# Tuning a minibinder against a Desulfovibrionaceae toxin

The target is a Desulfovibrionaceae toxin, or possibly one domain of it: MAKVRITAAAKAHLLDIWAYTEAAWGASQADVYLKDIGAAFDRLAHTPHLGKARPEIHNDYRSLPVKIHVIFYTVTNSATNSVTFVNIIGVLHAKMDVAGRI

The starting minibinder has 94 residues: GRARRRLARLRRELARLFAEMMRFADDLEDEGYRRWDERAERSGRPLEDVALDMDPLRERPEVQRLYDEFERMSREEARLKREVRREVAREEAQ

Modelled complex:
Amino acid sequence: MAKVRITAAAKAHLLDIWAYTEAAWGASQADVYLKDIGAAFDRLAHTPHLGKARPEIHNDYRSLPVKIHVIFYTVTNSATNSVTFVNIIGVLHAKMDVAGRI
Amino acid sequence: GRARRRLARLRRELARLFAEMMRFADDLEDEGYRRWDERAERSGRPLEDVALDMDPLRERPEVQRLYDEFERMSREEARLKREVRREVAREEAQ
């Protein structure tokens, strides 16, 4: 089971998603939406290659859609302790231009 | 003022559109994971070695139109939020 690490940029994306969802649907639904994203992170921890490879963006990038957003991430292995990391690079709206954002 | 009323109207429309998008997204995810299971079964590969590919489903014109409208309205909402902040700041300075 891989360990999930979240970049500062991805954390900022999640805060924006919560704020937007809260404004549109209220805090209860915003919490549910963020829990859905968290469940997707858990799926990646169990199945790191679940997301589609995105070499057109960057050789190491993979993406996994969740609801109307897309998780962008990388998979790295630490030789030191045999640990696999899922590095969450960003969580962007499905129509957002990813160039320059991750 | 006028900006506050426009923002309130737009937010109600965004809430309606958001709900519609969530229903579509749930249906698309269900189909996507079904295709993922079938692809793994056909290939004989473990699920952990098969990637989920939502691109064919997300490229459908009706999905693209819905996502485009949401993006357009979201940009307008952000613009109106800035206008409301300026309106409030002017009122507080008086």

The site spans the target's helical face around W25, its L50–R54 loop, the L64–I68 stretch, and H93–K95. The binder covers nonpolar side chains there and pairs aspartates with the target's K52, R54, K67 and K95.

Structures and binding changes alike come from computer prediction, not lab measurement. Each trial mutates the baseline, the best design so far. Mutated residues are always the binder's, and the partners they touch are the target's.

## Trial 1: L14->N, R58->F, M73->Q

L14 grazes Y20, R58 skims P65, V70 and A94, and M73 has no steady partner. Predicted affinity increases, and all three mutations are kept. F58 rests on P65, N14 brushes A24, and Q73 stays free. Ring-on-proline packing may help, though its effect isn't isolated.

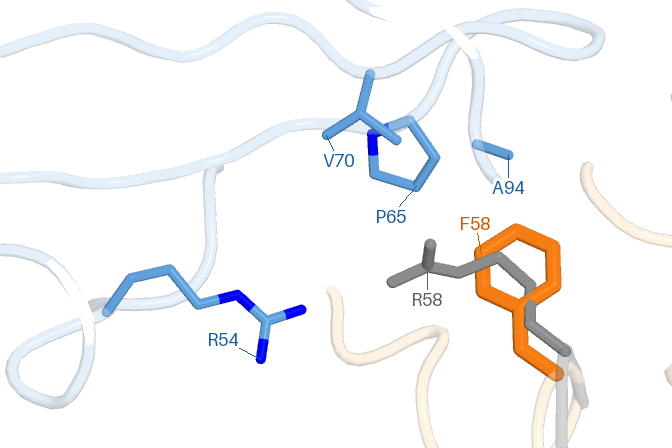
Binder R58->F, old side chain gray and new orange, with target R54, P65, V70 and A94 in blue. The close-ups each come from a single predicted structure, whose polar contacts are dashed; a bond that most other predictions lack is treated as absent in the text.

## Trial 2: A25->Q, F58->D, F70->S

A25 sits against K67, F58 against P65 and F70 against I68. Predicted affinity falls sharply. No reliable binding pose emerges, perhaps because two aromatic contacts give way to small polar groups.

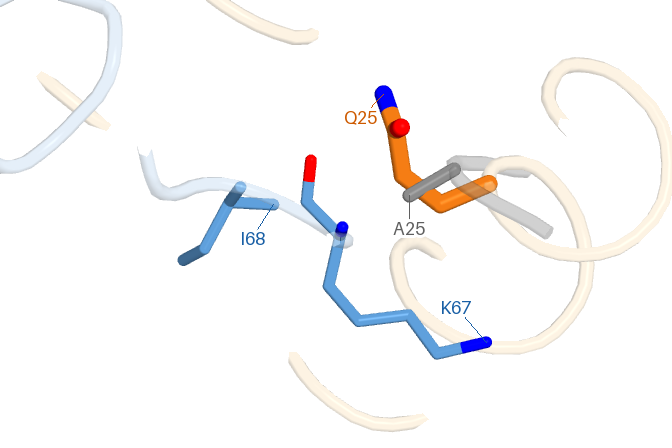
A25->Q beside target K67 and I68.

## Trial 3: Y67->F, K81->R

In helix 3, Y67 lightly touches K67, A94 and K95, while K81 grazes A23. This variant is expected to be a weaker binder. Yet F67 packs against I68, A94 and K95, and R81 hydrogen-bonds to A23's backbone, so the contacts don't explain the loss.

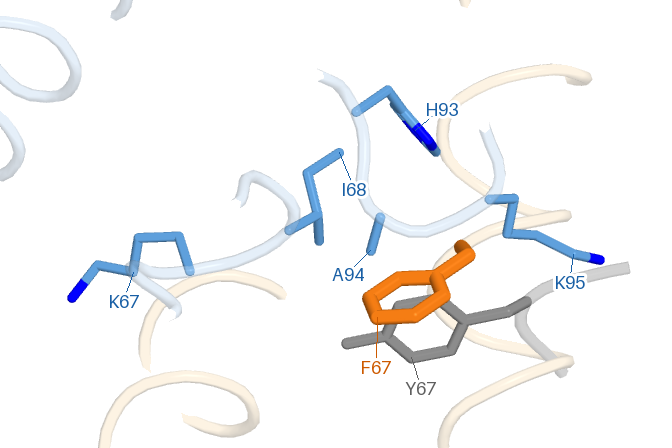
Y67->F among target I68, A94 and K95.

## Trial 4: M21->L, D26->A, Y33->H

Along helix 1, M21 contacts I68, D26 salt-bridges K67, and binder Y33 lies on L50 while hydrogen-bonding to R43. Predicted affinity decreases steeply, and the binder's placement becomes uncertain. Removing a charge pair and shortening the aromatic side chain could both contribute.

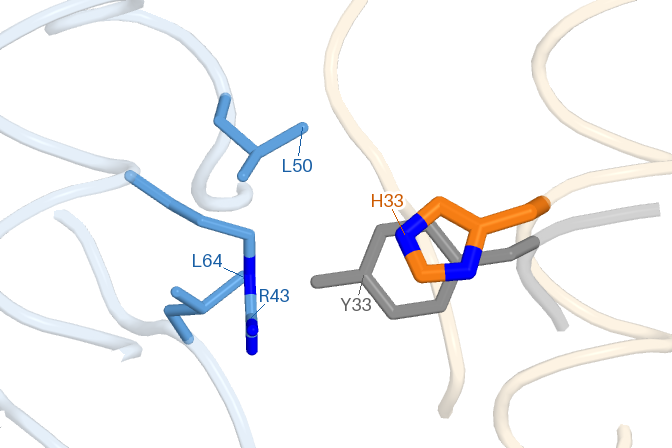
Binder Y33->H near target R43, L50 and L64.

## Trial 5: R11->E, F18->M

R11 just reaches A24, and F18 leans on W25. Predicted affinity is essentially unchanged, so the baseline stays. E11 has no steady partner, while M18 touches W25, Q29 and target Y33, suggesting that flexible methionine can stand in for the ring.

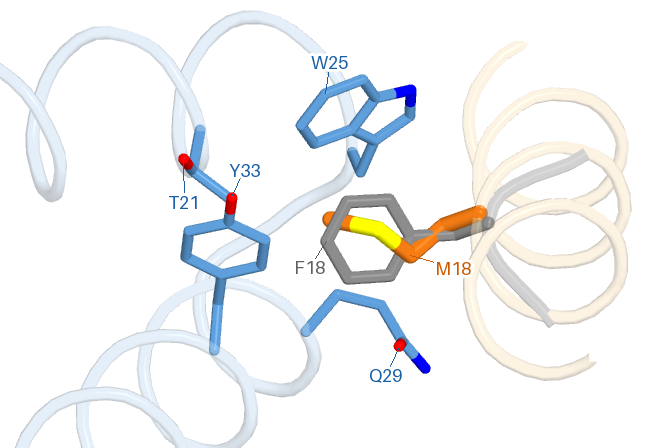
F18->M near target W25, Q29 and Y33, with the old binder overlaid on the new pose.

## Trial 6: A25->I, Y67->G, D68->L

A25 abuts K67, Y67 skims K67, A94 and K95, and D68 salt-bridges K95. These mutations are expected to reduce affinity greatly. I25 still meets K67, but G67 and L68 lose steady contact. The missing grip near K95 probably matters, and glycine may also loosen helix 3.

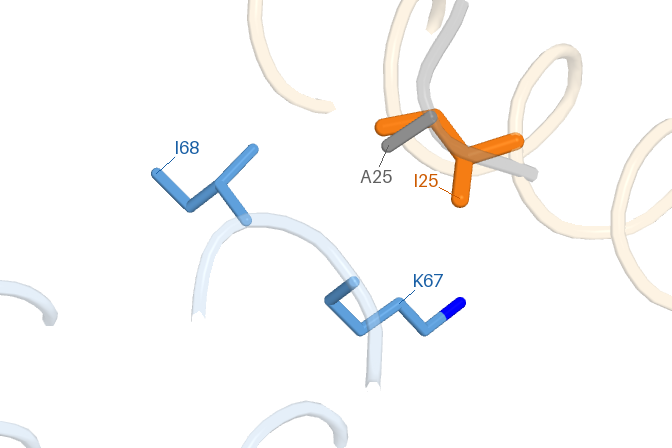
A25->I next to target K67 and I68.

## Trial 7: A25->Q, L47->F, D53->E

A25 touches K67; in the binder's loop, L47 grazes T47 and D53 salt-bridges K52. Predicted affinity falls a long way, with no dependable pose. Glutamine might crowd K67, or the longer acid might misalign with K52.

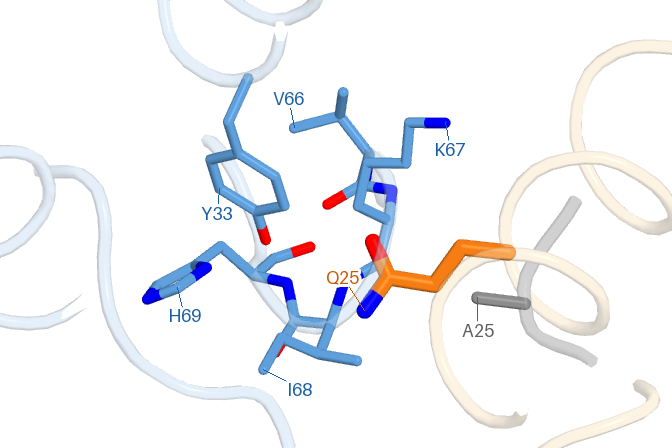
A25->Q near target V66, K67 and I68, with the variant overlaid on the baseline pose.

## Trial 8: A25->S, D55->N, F70->A

A25 and F70 rest on K67 and I68 respectively, while D55 pairs with both K52 and R54. A much weaker binder is expected, and the complex cannot be modelled confidently. Neutralizing the aspartate and removing the ring are both plausible causes.

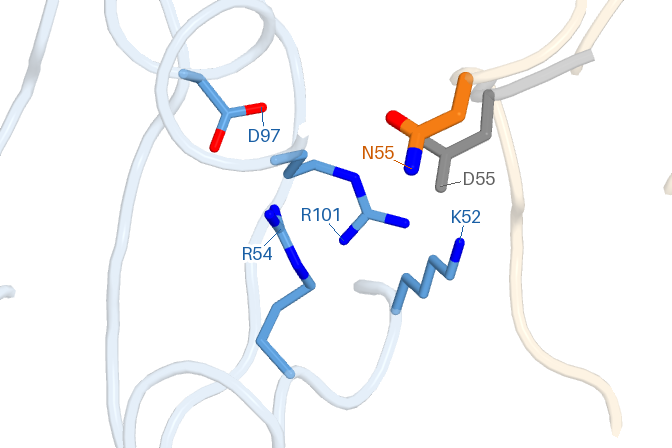
D55->N with target K52 and R54.

## Trial 9: W36->R, F58->Y

W36 in helix 1 covers L50, and F58 in helix 2 covers P65. Predicted affinity rises substantially, making this the baseline. Both replacements keep those partners. Elsewhere, binder L52 gains P65, F70 gains W25, and E71 hydrogen-bonds to Y20, though binder M21 and Q64 lose contacts. The more polar side chains may suit partly exposed positions, but neither can be credited alone.

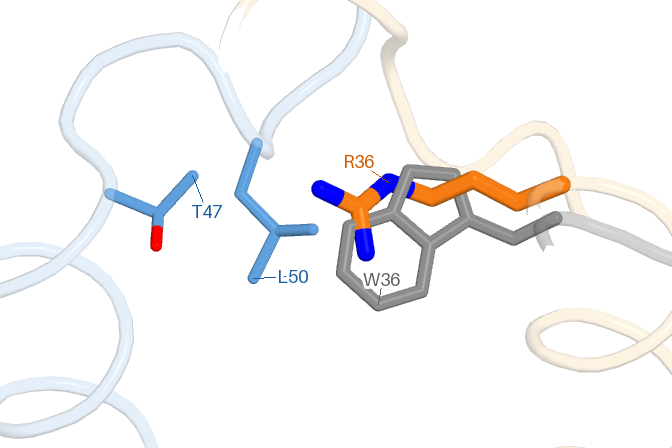
W36->R alongside target T47 and L50.

## Trial 10: E48->L, Y58->D

Loop residue E48 brushes T47 and H49, and Y58 lies on P65. Predicted affinity decreases sharply, leaving no trustworthy pose. As in trial 2, aspartate may be too short and charged to cover the proline.

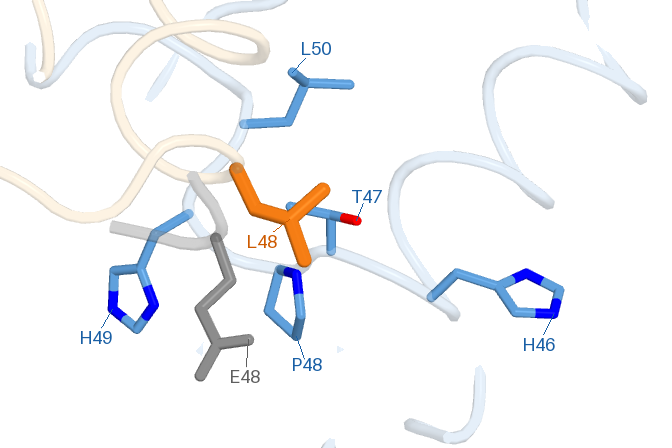
E48->L near target T47 and H49, with the variant superimposed on the baseline pose.

## Trial 11: L66->F, Y67->F, E77->Q

On helix 3, L66 lacks a steady partner, Y67 now contacts I68, and E77 meets W25. The combination is expected to enhance affinity and is carried forward. F66 reaches I68, F67 spans I68, A94 and K95, and Q77 keeps W25. Fuller burial of I68 may help. Y67->F also appeared in trial 3, so the accompanying changes seem to matter.

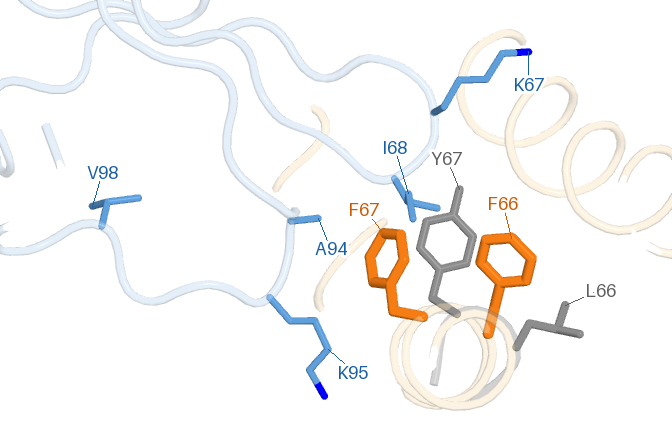
L66->F and Y67->F around target I68, A94 and K95.

## Trial 12: D26->M, L52->F

D26 salt-bridges K67, while L52 touches L64 and shares a backbone hydrogen bond with L50. Predicted affinity falls. F52 keeps that bond and packs against L50, L64 and P65, but M26 has no steady partner. Losing the aspartate may outweigh the added packing, even though binder E29 now pairs with K67.

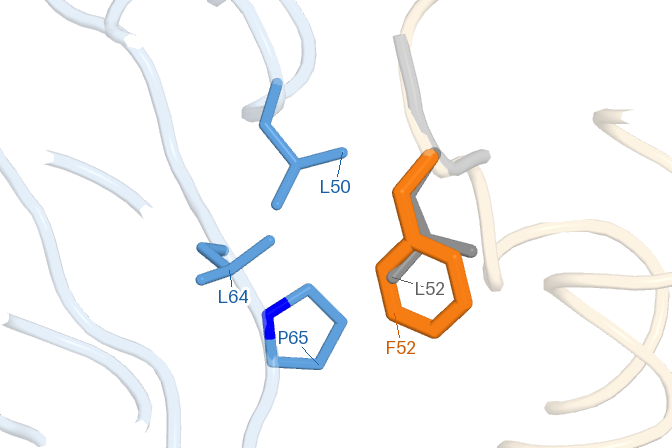
L52->F beside target L50, L64 and P65.

## Trial 13: N14->Q, E29->Y, Y58->E

N14 hydrogen-bonds to A24's backbone and touches W25, E29 bonds to K67's backbone, and Y58 covers P65. The result is expected to be a far weaker binder. The pose shifts: Q14 only grazes W25, Y29 keeps the backbone bond and lies along P65–K67, and E58 moves to A94. Trading the ring at 58 for an acid is again a suspect.

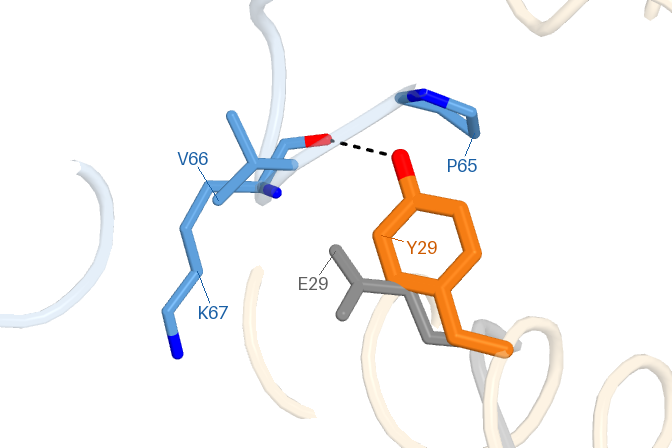
E29->Y with target P65, V66 and K67.

## Trial 14: N14->Y, F18->L

N14 engages A24 and W25, while F18 nestles among T21, W25 and Q29. Predicted affinity decreases. Y14 touches A24 and W25 without the hydrogen bond, L18 keeps only W25, and binder L17 loses W25. The fit against this target helix is probably looser.

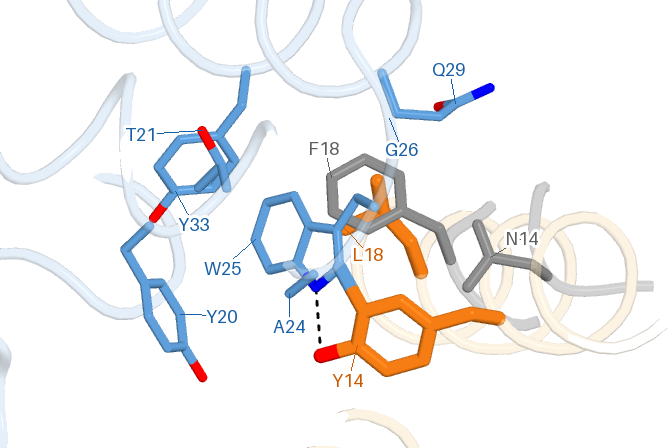
N14->Y and F18->L near target T21, A24, W25 and Q29.

## Trial 15: F18->M, E29->Q

F18 contacts T21, W25 and Q29, and E29 bonds to K67's backbone. Predicted affinity holds about level, and neither mutation is kept. M18 retains W25 and target Q29, while the new glutamine bonds to the backbones of P65 and K67. Binder position 29 apparently needs no charge.

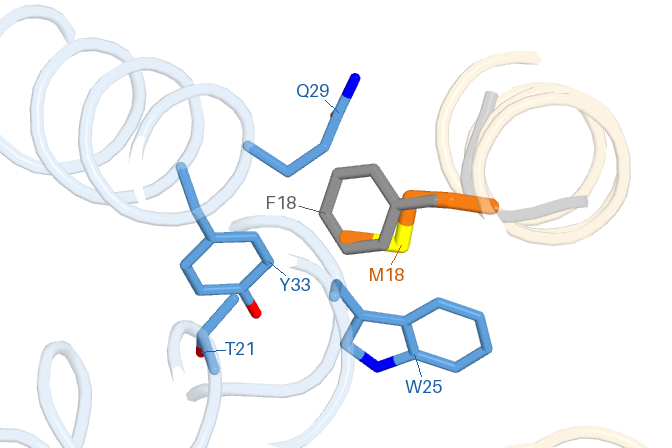
F18->M among target T21, W25 and Q29.

## Trial 16: N14->Q, D55->E

N14 bonds to A24 and rests on W25; D55 salt-bridges K52 and R54. Little changes in predicted affinity, so the baseline stands. Q14 merely brushes A24 and W25, and E55 only grazes K52. The contacts don't explain why losing these bonds is tolerated.

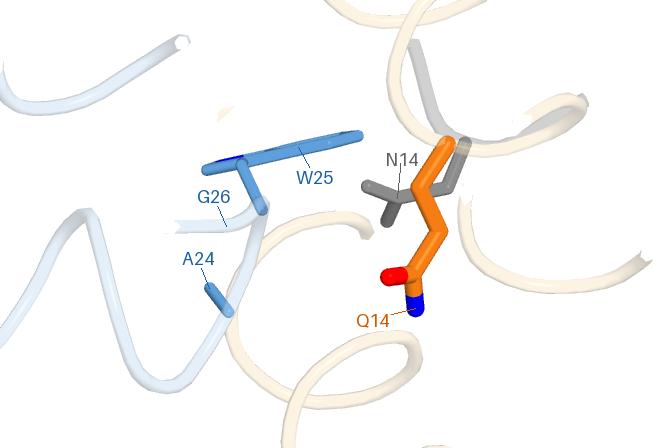
N14->Q beside target A24, W25 and G26.

## Trial 17: R36->Q, F67->S

R36 lies against L50, and F67 against I68, A94 and K95. The pair is expected to reduce affinity markedly. Q36 hardly reaches L50, S67 only skims H93 and K95, and binder F66 loses I68. Thinner packing at two separate patches is the likely cost.

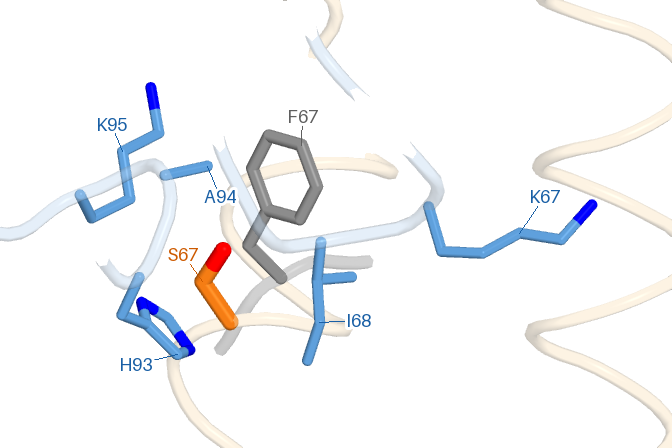
F67->S near target I68, H93, A94 and K95.

## Trial 18: R36->E, E48->S, Q64->M

R36 covers L50, E48 grazes T47 and H49, and Q64 hydrogen-bonds to K95. Predicted affinity falls heavily. E36 and S48 make no steady contact, M64 only brushes K95, and binder D55 loses its bridge to R54. Glutamate may be too short to cover L50, and methionine lacks the amide that held K95.

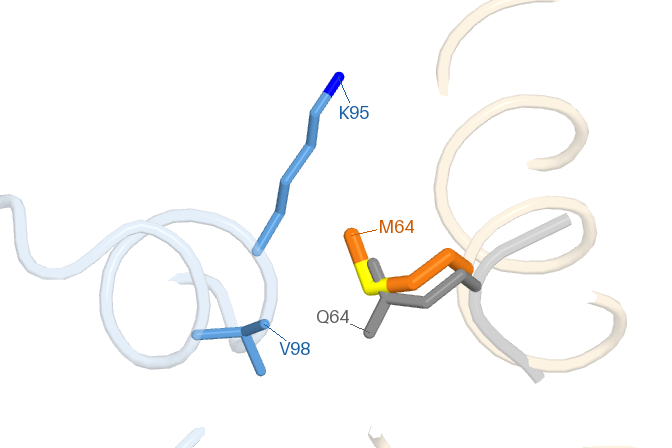
Q64->M with target K95 and V98.

## The final design

The best design comes from trial 11 and is expected to be a much stronger binder than the start, with a confidently predicted interface. It carries L14->N, W36->R, R58->Y, L66->F, Y67->F, M73->Q and E77->Q.

Final sequence: GRARRRLARLRRENARLFAEMMRFADDLEDEGYRRRDERAERSGRPLEDVALDMDPLYERPEVQRFFDEFERQSREQARLKREVRREVAREEAQ

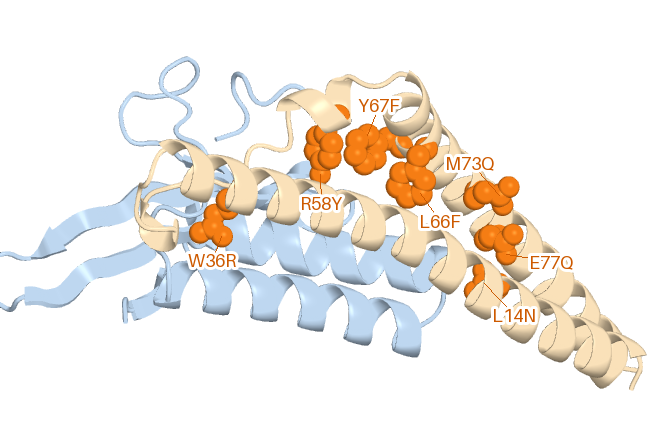
The final complex, target pale blue and binder pale orange, with side chains that differ from the start as orange spheres.

## What this target wants

Because mutations came in groups, preferences at single positions are inferences. The predictions favor aromatic rings over the target's nonpolar patches: binder position 58 on P65, and 66, 67 and 70 around I68. Against target W25, they accept phenylalanine or methionine at 18. Over target L50, they favor tyrosine at 33 and a large side chain, such as arginine, at 36.

Around that packing, the favored design keeps aspartates facing the target's positive charges: 26 for K67, 53 and 55 for K52 and R54, and 68 for K95, although 55 tolerates glutamate. Hydrogen bonds come from asparagine at 14, glutamate or glutamine at 29, and glutamine at 64.

The predictions argue against acids at 58, small residues at 67 or 70, and neutralizing those aspartates. Alanine at 25 also looks worth keeping, since every variant that replaces it has far lower predicted affinity.